Side-chain swaps in a nanobody against ArsR2

The target is the arsenic resistance transcriptional regulator ArsR2 from Gammaproteobacteria.

Target sequence: MNPSLLFKCLSDETRLLSTLLIYTENELCVCELMEALDDSQPKISRHLAQLRSCGLLADRRDRQWVYYRLHPDLGSWVHEILATTAGAEKERLSQALDKLHVMQCRPQSCA

Starting nanobody, numbered sequentially along the chain: EVQLLESGGGLVQPGGSLRLSCAASGFYVEFKRMSWVRQAPGKGPEWVSGISPLGDKTYYADSVKGRFTISRDNSKNTLYLQMNSLRAEDTAVYYCARGGPRARPGSLDFEYRGQGTLVTVSS

Predicted starting complex, target first:
Amino acid sequence: MNPSLLFKCLSDETRLLSTLLIYTENELCVCELMEALDDSQPKISRHLAQLRSCGLLADRRDRQWVYYRLHPDLGSWVHEILATTAGAEKERLSQALDKLHVMQCRPQSCA
Amino acid sequence: EVQLLESGGGLVQPGGSLRLSCAASGFYVEFKRMSWVRQAPGKGPEWVSGISPLGDKTYYADSVKGRFTISRDNSKNTLYLQMNSLRAEDTAVYYCARGGPRARPGSLDFEYRGQGTLVTVSS
């Protein structure tokens, strides 16, 4: 991962907000991102695939759910950029997080 | 490396006040769900208070509501618990904790916990 690749990977609003939400929540699945961003599954899934392909996200599978988190090999400089960016996007993130907090059926609570 | 270091505990009389501090390193408290949890001698852990990522919402257990205030100083990367009108039943080891994925207010599910600081409320 180098800075040019990182900024290219984050140059889309959906990819940027998805990454910041995952940074804040540690990991999220497609259904949570759909709720937080009010967006469709095909669009979210496409953007998550792009974020994985550029090396920003890693995924893990647990039963029928696929969870995305920041790639474990990311350098500290990436985390610093995400922290600064989350600060600049504080209002939008707070609104999206509110939707997650009232979501009726998150994976771990929909047993 | 994530570390959480609590301080500010001590012996205080009923009705007194203490301010607990939790210095964090390895992450920014501003962007994580943070909580205070306590454990009285011989009892299980009890969630006390929490603050949302970005800090726009605070939460309290009914047993401490109106007496305790959670806050943070992002420039010092430090979480605080102001404890007023202390009672004997507040005697416990107090821990600060970072919540795990999908942790809700009141949850004892946390990724990291500090070593704790002892608060004793006694005449």

Every structure and every effect on binding described here is computed, not measured.

1. p.Leu54Glu/p.Arg98Asn on ArsR2: probable impairment relative to the starting design, which remains the reference, the best design so far. Leu54, in the binder's CDR2 loop, rests against target Lys90, Leu93 and Ser94, while Arg98 in CDR3 only grazes target Asn26. The variant cannot be placed reliably on the target. Burying a charge beside a target leucine may be costly, but either swap could be responsible.

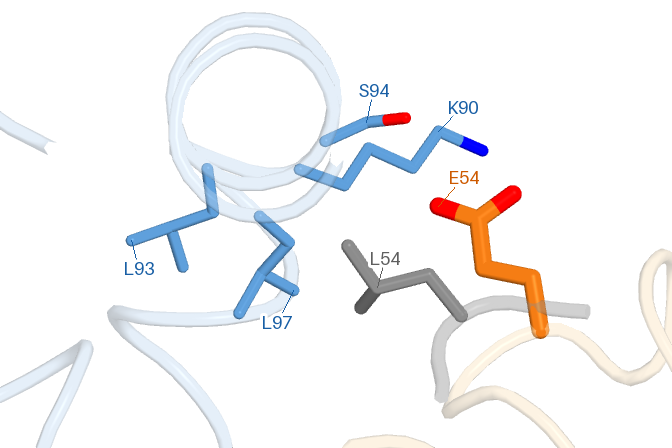
The p.Leu54Glu swap, with the old side chain in gray, the new one in orange, and target Lys90, Leu93, Ser94 and Leu97 in blue. Each close-up shows one of several predicted models, with close polar atoms joined by dashes; a bond that most other predictions lack is treated as absent in the text.

2. For the p.Tyr28Phe/p.Phe31Met/p.Gly99Leu variant, predicted binding is much worse. In the reference's CDR1, Tyr28 hydrogen-bonds to target Glu80, and Phe31 lies against target Tyr23, Ala83, Ala86 and Gly87. The swaps remove a hydroxyl, replace a ring with a flexible chain and add bulk to CDR3. No dependable complex emerges, and their effects cannot be separated.

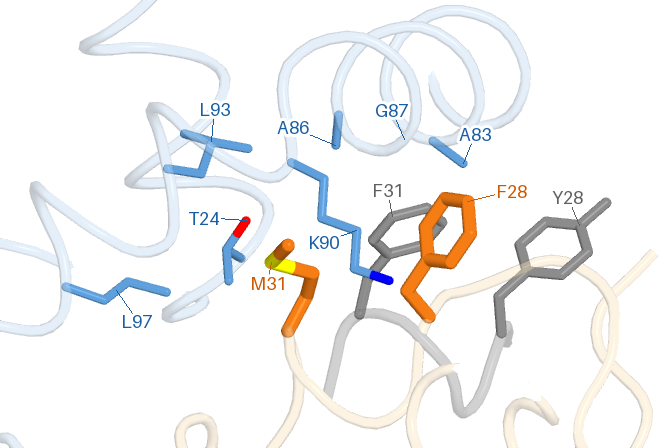
The p.Tyr28Phe/p.Phe31Met swaps, with target residues including Ala83, Ala86 and Gly87.

3. Scoring p.Arg33Ile/p.Arg98Ile/p.Gly99Arg suggests much poorer binding. Binder Arg33 in CDR1 forms a salt bridge with target Glu25 and a hydrogen bond to target His101, and isoleucine's side chain can do neither. That loss is a plausible cause, though the variant's placement is uncertain and both CDR3 swaps may contribute.

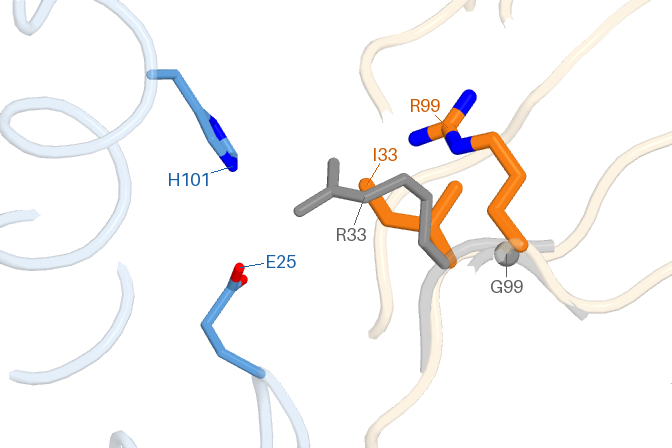
The p.Arg33Ile/p.Gly99Arg swaps overlaid on the reference pose, with target Glu25 and His101.

4. p.Tyr28Val/p.Glu30Ala on the target: probable impairment. Valine lacks the reach and hydroxyl with which binder Tyr28 meets target Glu80, and alanine cannot keep binder Glu30's salt bridge to target Lys90. Either loss in CDR1 could matter, and there is no trustworthy model of the new contacts.

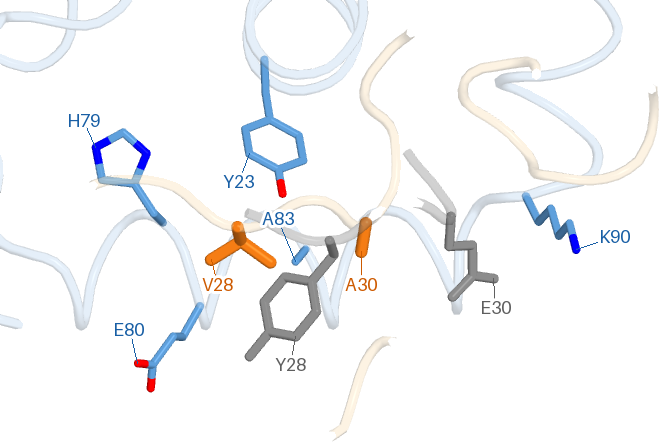
The p.Tyr28Val/p.Glu30Ala swaps, with target residues including Glu80, Ala83 and Lys90.

5. The p.Glu30Tyr/p.Gly99Thr variant is expected to bind much worse. It gives up the salt bridge to target Lys90 and puts a branched residue in place of a binder glycine that skims target Asn26. Threonine might strain CDR3, but without a settled binding geometry this is conjecture.

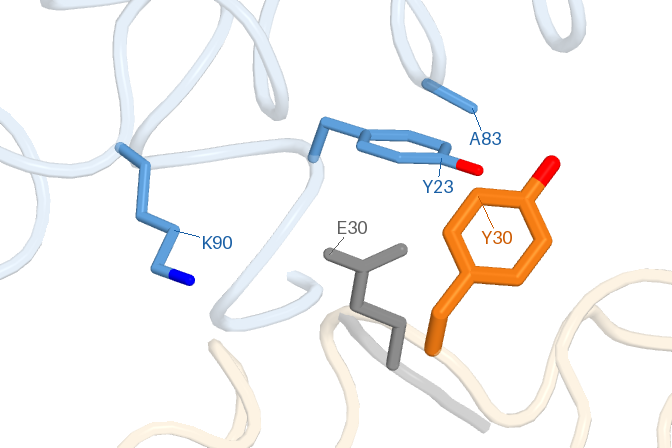
The p.Glu30Tyr swap, with target Tyr23, Ala83 and Lys90.

6. Scoring p.Lys32Asn/p.Ser52Glu suggests much poorer binding. Binder Lys32 in CDR1 hydrogen-bonds to target Asn26 and the backbone of target Tyr23, whereas Ser52 in CDR2 has no lasting contact. Asparagine may be too short to keep those bonds, and the added charge may also interfere. The new contacts are unresolved.

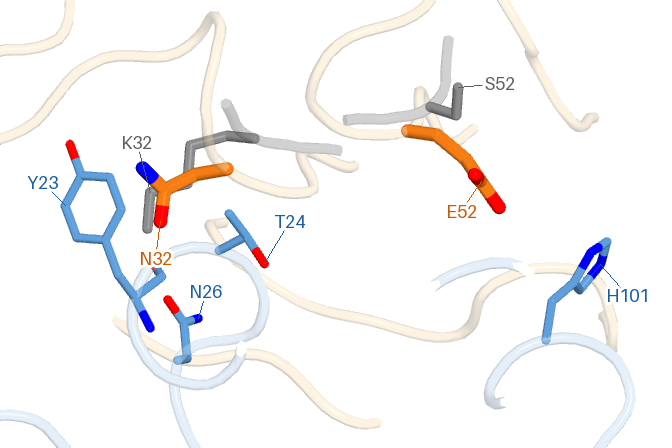
The p.Lys32Asn/p.Ser52Glu swaps, with target Tyr23, Thr24, Asn26 and His101.

7. p.Leu54Phe/p.Gly99Ser on the target: probable improvement, and this variant becomes the reference. Binder Phe54 keeps target Lys90 and Leu93 and trades Ser94 for Leu97, which binder Pro53 now also touches. Binder Ser99 makes no persistent contact. A larger ring covering hydrophobic helix surface is the likelier explanation, though neither swap is isolated. The gain comes despite losing the salt bridge from binder Glu30 to target Lys90.

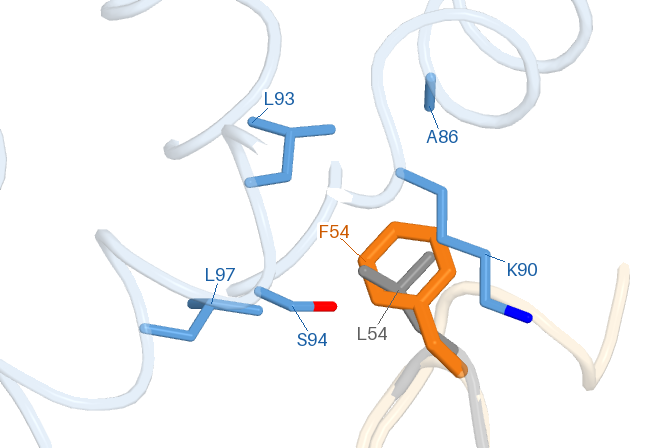
The p.Leu54Phe swap, with target Ala86, Lys90, Leu93, Ser94 and Leu97.

8. For the p.Tyr28His/p.Pro53Ala/p.Phe54Leu variant, modelled binding is worse. Binder His28 still touches target Glu80 but loses tyrosine's hydrogen bond and its contact with target Ala83. Binder Ala53 only brushes target Thr24, where proline sat against both Thr24 and Leu97. Binder Leu54 still covers the helix, so thinner contacts at the other two positions may explain the decline.

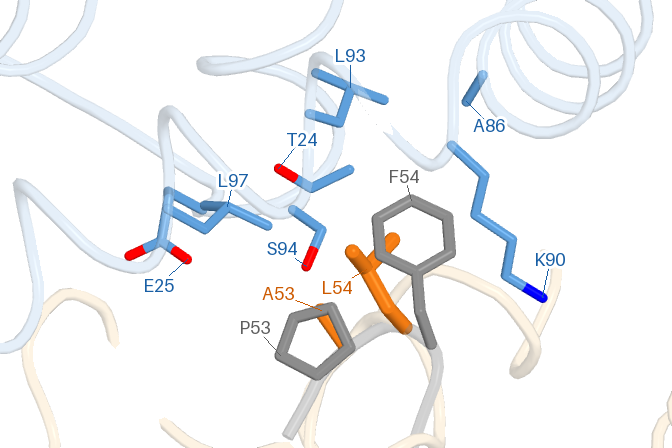
The p.Pro53Ala/p.Phe54Leu swaps, with target residues including Thr24, Lys90, Leu93 and Leu97.

9. Scoring p.Tyr28Asp suggests poorer binding. Tyrosine hydrogen-bonds to target Glu80 and leans on Ala83, whereas aspartate makes only glancing contact with target Tyr23 and Ala83. It is probably too short, and its charge is ill suited to a nearby glutamate. A new hydrogen bond from binder Arg104 to the backbone of target Met103 does not compensate.

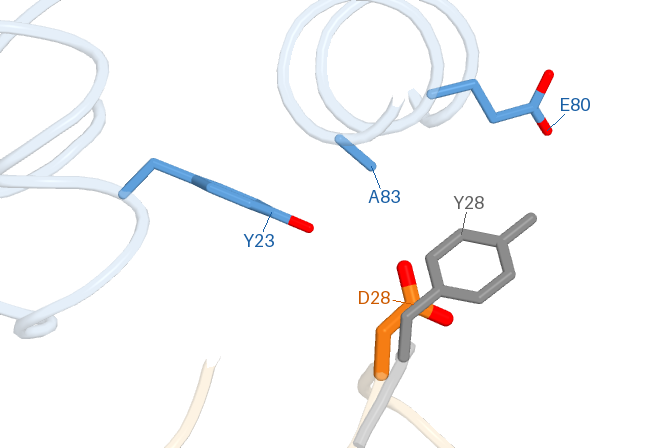
The p.Tyr28Asp swap, with target Tyr23, Glu80 and Ala83.

10. p.Arg33Met/p.Tyr59Pro/p.Pro101Arg on the target: probable impairment, and a large one. The swaps remove binder Arg33, which pairs with target Glu25, and binder Pro101, which rests on target Glu27. Binder Tyr59 scarcely meets target His101, but proline there could distort the strand leaving CDR2. No credible pose distinguishes these possibilities.

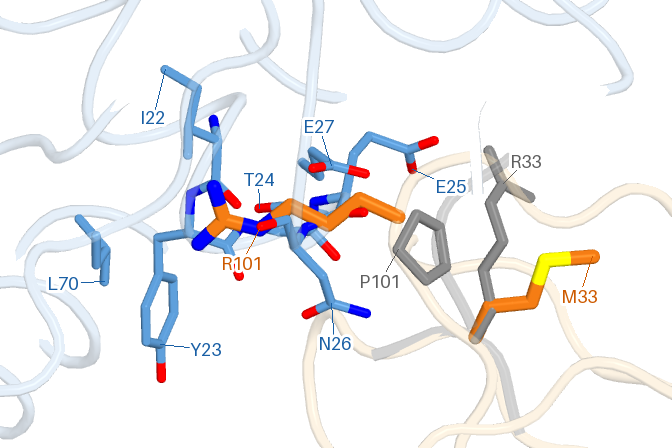
The p.Arg33Met/p.Pro101Arg swaps overlaid on the reference pose, with target residues including Glu25, Asn26 and Glu27.

11. The p.Arg102Gly variant is predicted to bind much worse. Arg102 in the binder's CDR3 forms salt bridges with target Glu27 and Glu32 and touches target Tyr67, although it sits near the like-charged target Arg106. With glycine, the complex is no longer well defined. The cause could be lost charge, lost bulk or a floppier loop.

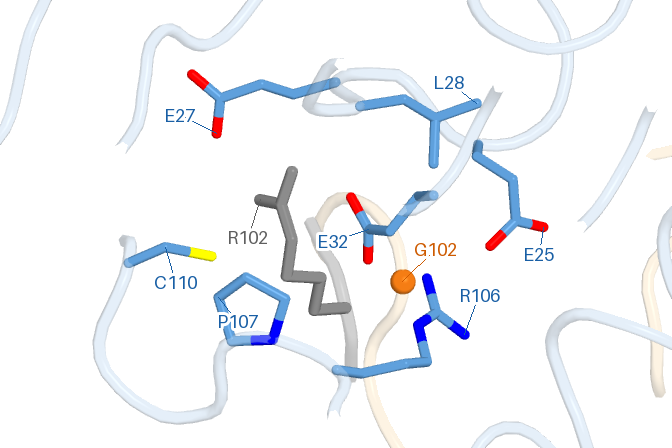
The p.Arg102Gly swap overlaid on the reference pose, with target residues including Glu27, Glu32 and Arg106.

12. Scoring p.Ser99Pro/p.Arg104Gly suggests poorer binding. Locally little changes: binder Pro99 grazes target Asn26, and Gly104 loses arginine's light touch on target Met103. Farther away, binder Tyr28 loses target Ala83 and binder Phe31 loses target Tyr23, although binder Glu111 gains a salt bridge to target Arg69. Altering the CDR3 backbone may shift how CDR1 sits.

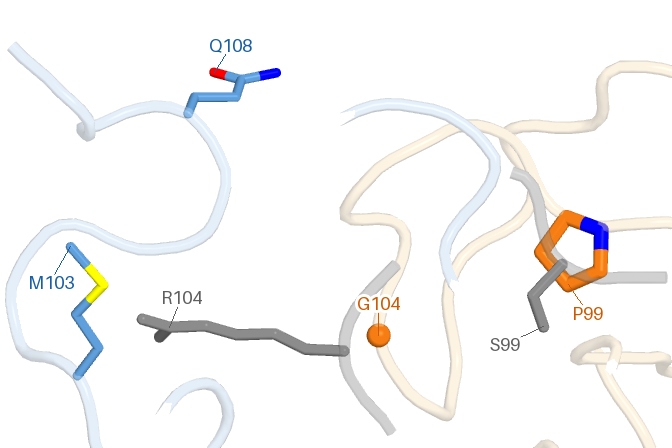
The p.Ser99Pro/p.Arg104Gly swaps, with target Met103 and Gln108.

13. p.Gly100Ala/p.Arg102Leu/p.Glu111Asp on the target: probable improvement, and all three swaps enter the reference. Binder Leu102 gives up arginine's salt bridges, nestles among target Glu25, Leu28, Glu32, Leu100 and Arg106, and hydrogen-bonds through its backbone to Glu25. Binder Ala100 just reaches that glutamate, and binder Asp111 keeps the hydrogen bond to target Asn26. Read with variant 11, this suggests that filling the site matters more than positive charge, and relief of repulsion from target Arg106 may help. The credit still belongs to the three swaps together.

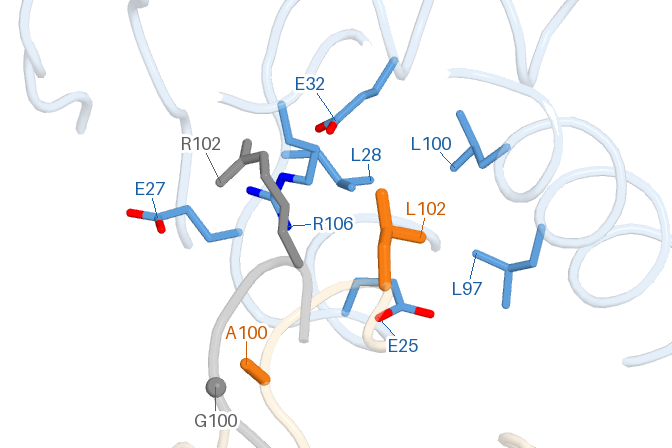
The p.Gly100Ala/p.Arg102Leu swaps, with target residues including Glu25, Leu28, Leu100 and Arg106.

14. For the p.Phe54Leu/p.Asp56Asn/p.Leu102Ser variant, computed binding is much worse. Small, polar serine probably cannot fill the space by target Leu28 and Leu100, and the binder also loses its ring beside target Leu93. Binder Asp56 has only marginal contact with target Ser94. The variant has no reliable pose, and no one swap can be blamed.

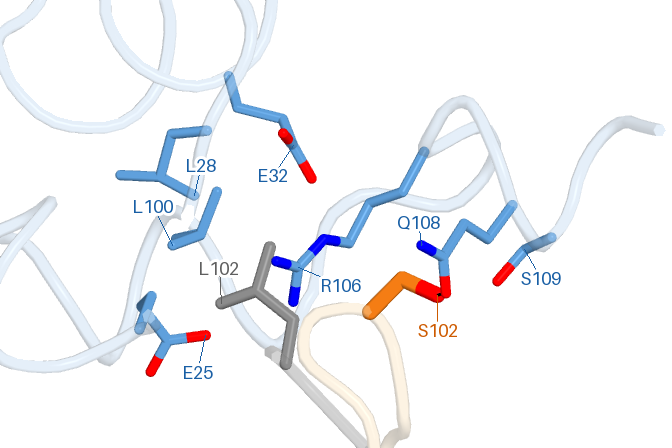
The p.Leu102Ser swap, with target residues including Leu28, Glu32, Leu100 and Arg106.

15. Scoring p.Phe54Asn suggests much poorer binding. In the reference, binder Phe54 fits against target Thr24, Ala86, Lys90 and Leu93. The variant's own contacts are uncertain, but this lone swap supports the idea that the patch needs a sizeable nonpolar partner. Even a target lysine offers hydrophobic surface along its chain.

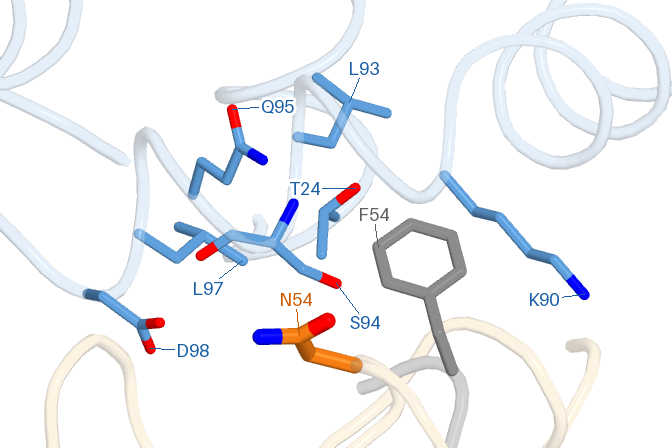
The p.Phe54Asn swap overlaid on the reference pose, with target residues including Thr24, Lys90 and Leu93.

16. p.Lys32Ile on the target: probable severe impairment. Isoleucine has no side-chain donor for target Asn26 or the backbone of target Tyr23, and no convincing complex is found. Together with variant 6, this points to a need for both lysine's reach and its amino group.

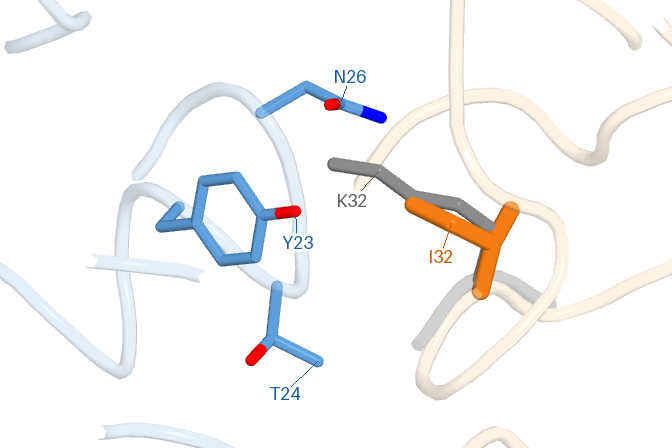
The p.Lys32Ile swap overlaid on the reference pose, with target Tyr23, Thr24 and Asn26.

17. The p.Phe31Val/p.Pro101Glu/p.Leu102Trp variant is expected to bind much worse. Valine removes the ring next to target Tyr23, glutamate brings negative charge to where proline meets target Glu25 and Glu27, and tryptophan may overfill leucine's site. Each is a plausible liability, but the pose is too uncertain to choose among them.

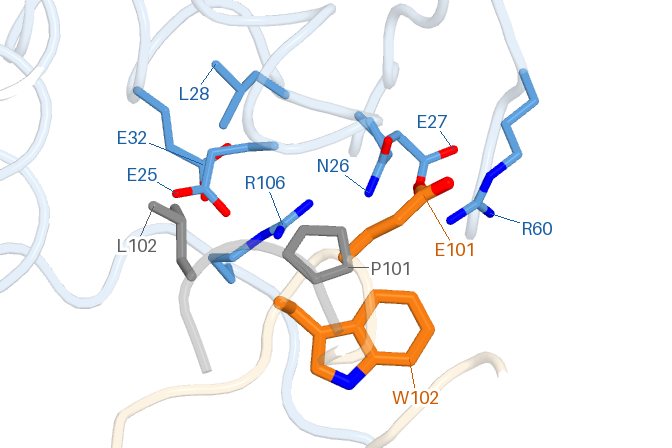
The p.Pro101Glu/p.Leu102Trp swaps overlaid on the reference pose, with target residues including Glu25, Glu27 and Leu28.

18. Scoring p.Phe31His suggests better binding, and the swap joins the reference. Binder His31 keeps phenylalanine's contacts with target Tyr23 and Ala83, gives up Ala86 and Gly87, and adds a hydrogen bond to Tyr23. A flat ring with polar nitrogens apparently suits this spot better than broader nonpolar contact.

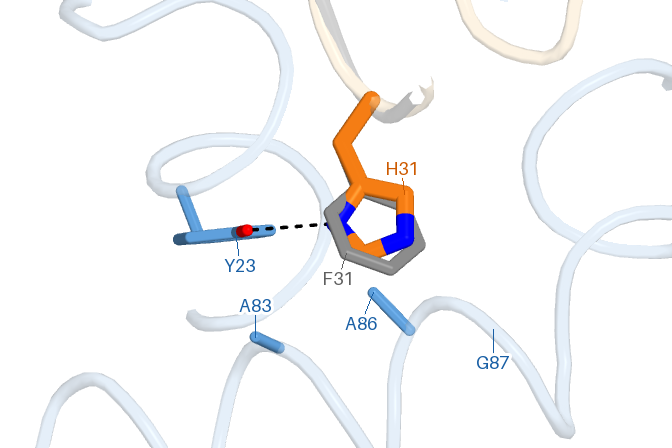
The p.Phe31His swap, with target Tyr23, Ala83, Ala86 and Gly87.

19. p.Arg98Gln on the target: probable impairment, by a wide margin. Both residues only skim target Asn26, so direct contacts do not explain it. Elsewhere, binder His31 trades its hydrogen bond with target Tyr23 for one to the backbone of Ala83, and binder Lys32 loses its bond to target Asn26. Binder Arg98 may help hold the loops in position.

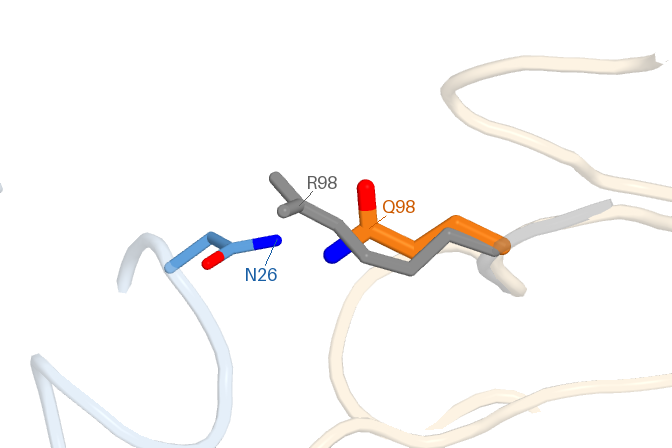
The p.Arg98Gln swap, with target Asn26.

The best design is variant 18, which carries p.Phe31His/p.Leu54Phe/p.Gly99Ser/p.Gly100Ala/p.Arg102Leu/p.Glu111Asp. It is predicted to bind far better than the starting nanobody, and its interface is modelled with moderate confidence.

Final sequence: EVQLLESGGGLVQPGGSLRLSCAASGFYVEHKRMSWVRQAPGKGPEWVSGISPFGDKTYYADSVKGRFTISRDNSKNTLYLQMNSLRAEDTAVYYCARSAPLARPGSLDFDYRGQGTLVTVSS

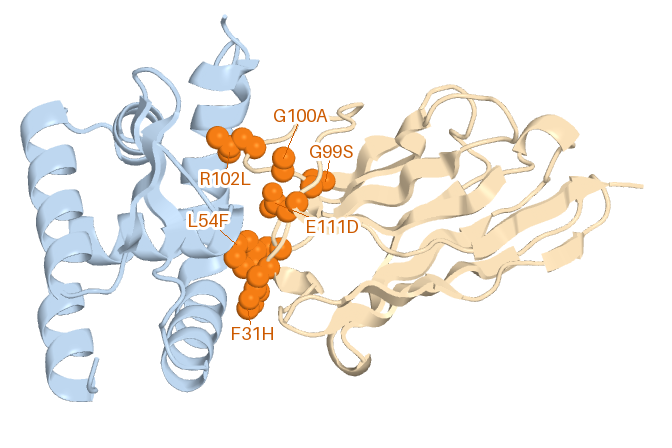
The final complex, with the target in pale blue, the binder in pale orange and the side chains that differ from the start as orange spheres.

In the binder's CDR1, the predictions favor side chains that combine reach with hydrogen bonding: Tyr28 for target Glu80, His31 for target Tyr23, and Lys32 for target Asn26 and the Tyr23 backbone. Binder Arg33, paired with target Glu25, also looks worth keeping, although it is only ever changed alongside other residues.

In CDR2 and CDR3, they favor nonpolar bulk. Binder Pro53 and Phe54 cover target Thr24 and the helix face from Ala86 to Leu97. Binder Pro101 and Leu102 sit against target Glu25, with the leucine reaching target Leu28 and Leu100. Binder Arg98 is favored despite its slight contact, whereas salt bridges from binder positions 30 and 102 appear dispensable.

The clearest things to avoid in the binder, each predicted from a single swap, are aspartate at 28, isoleucine at 32, asparagine at 54, glutamine at 98 and glycine at 102. More tentatively, the combined swaps argue against large residues, branched residues or proline at 99, and against charged residues at 101.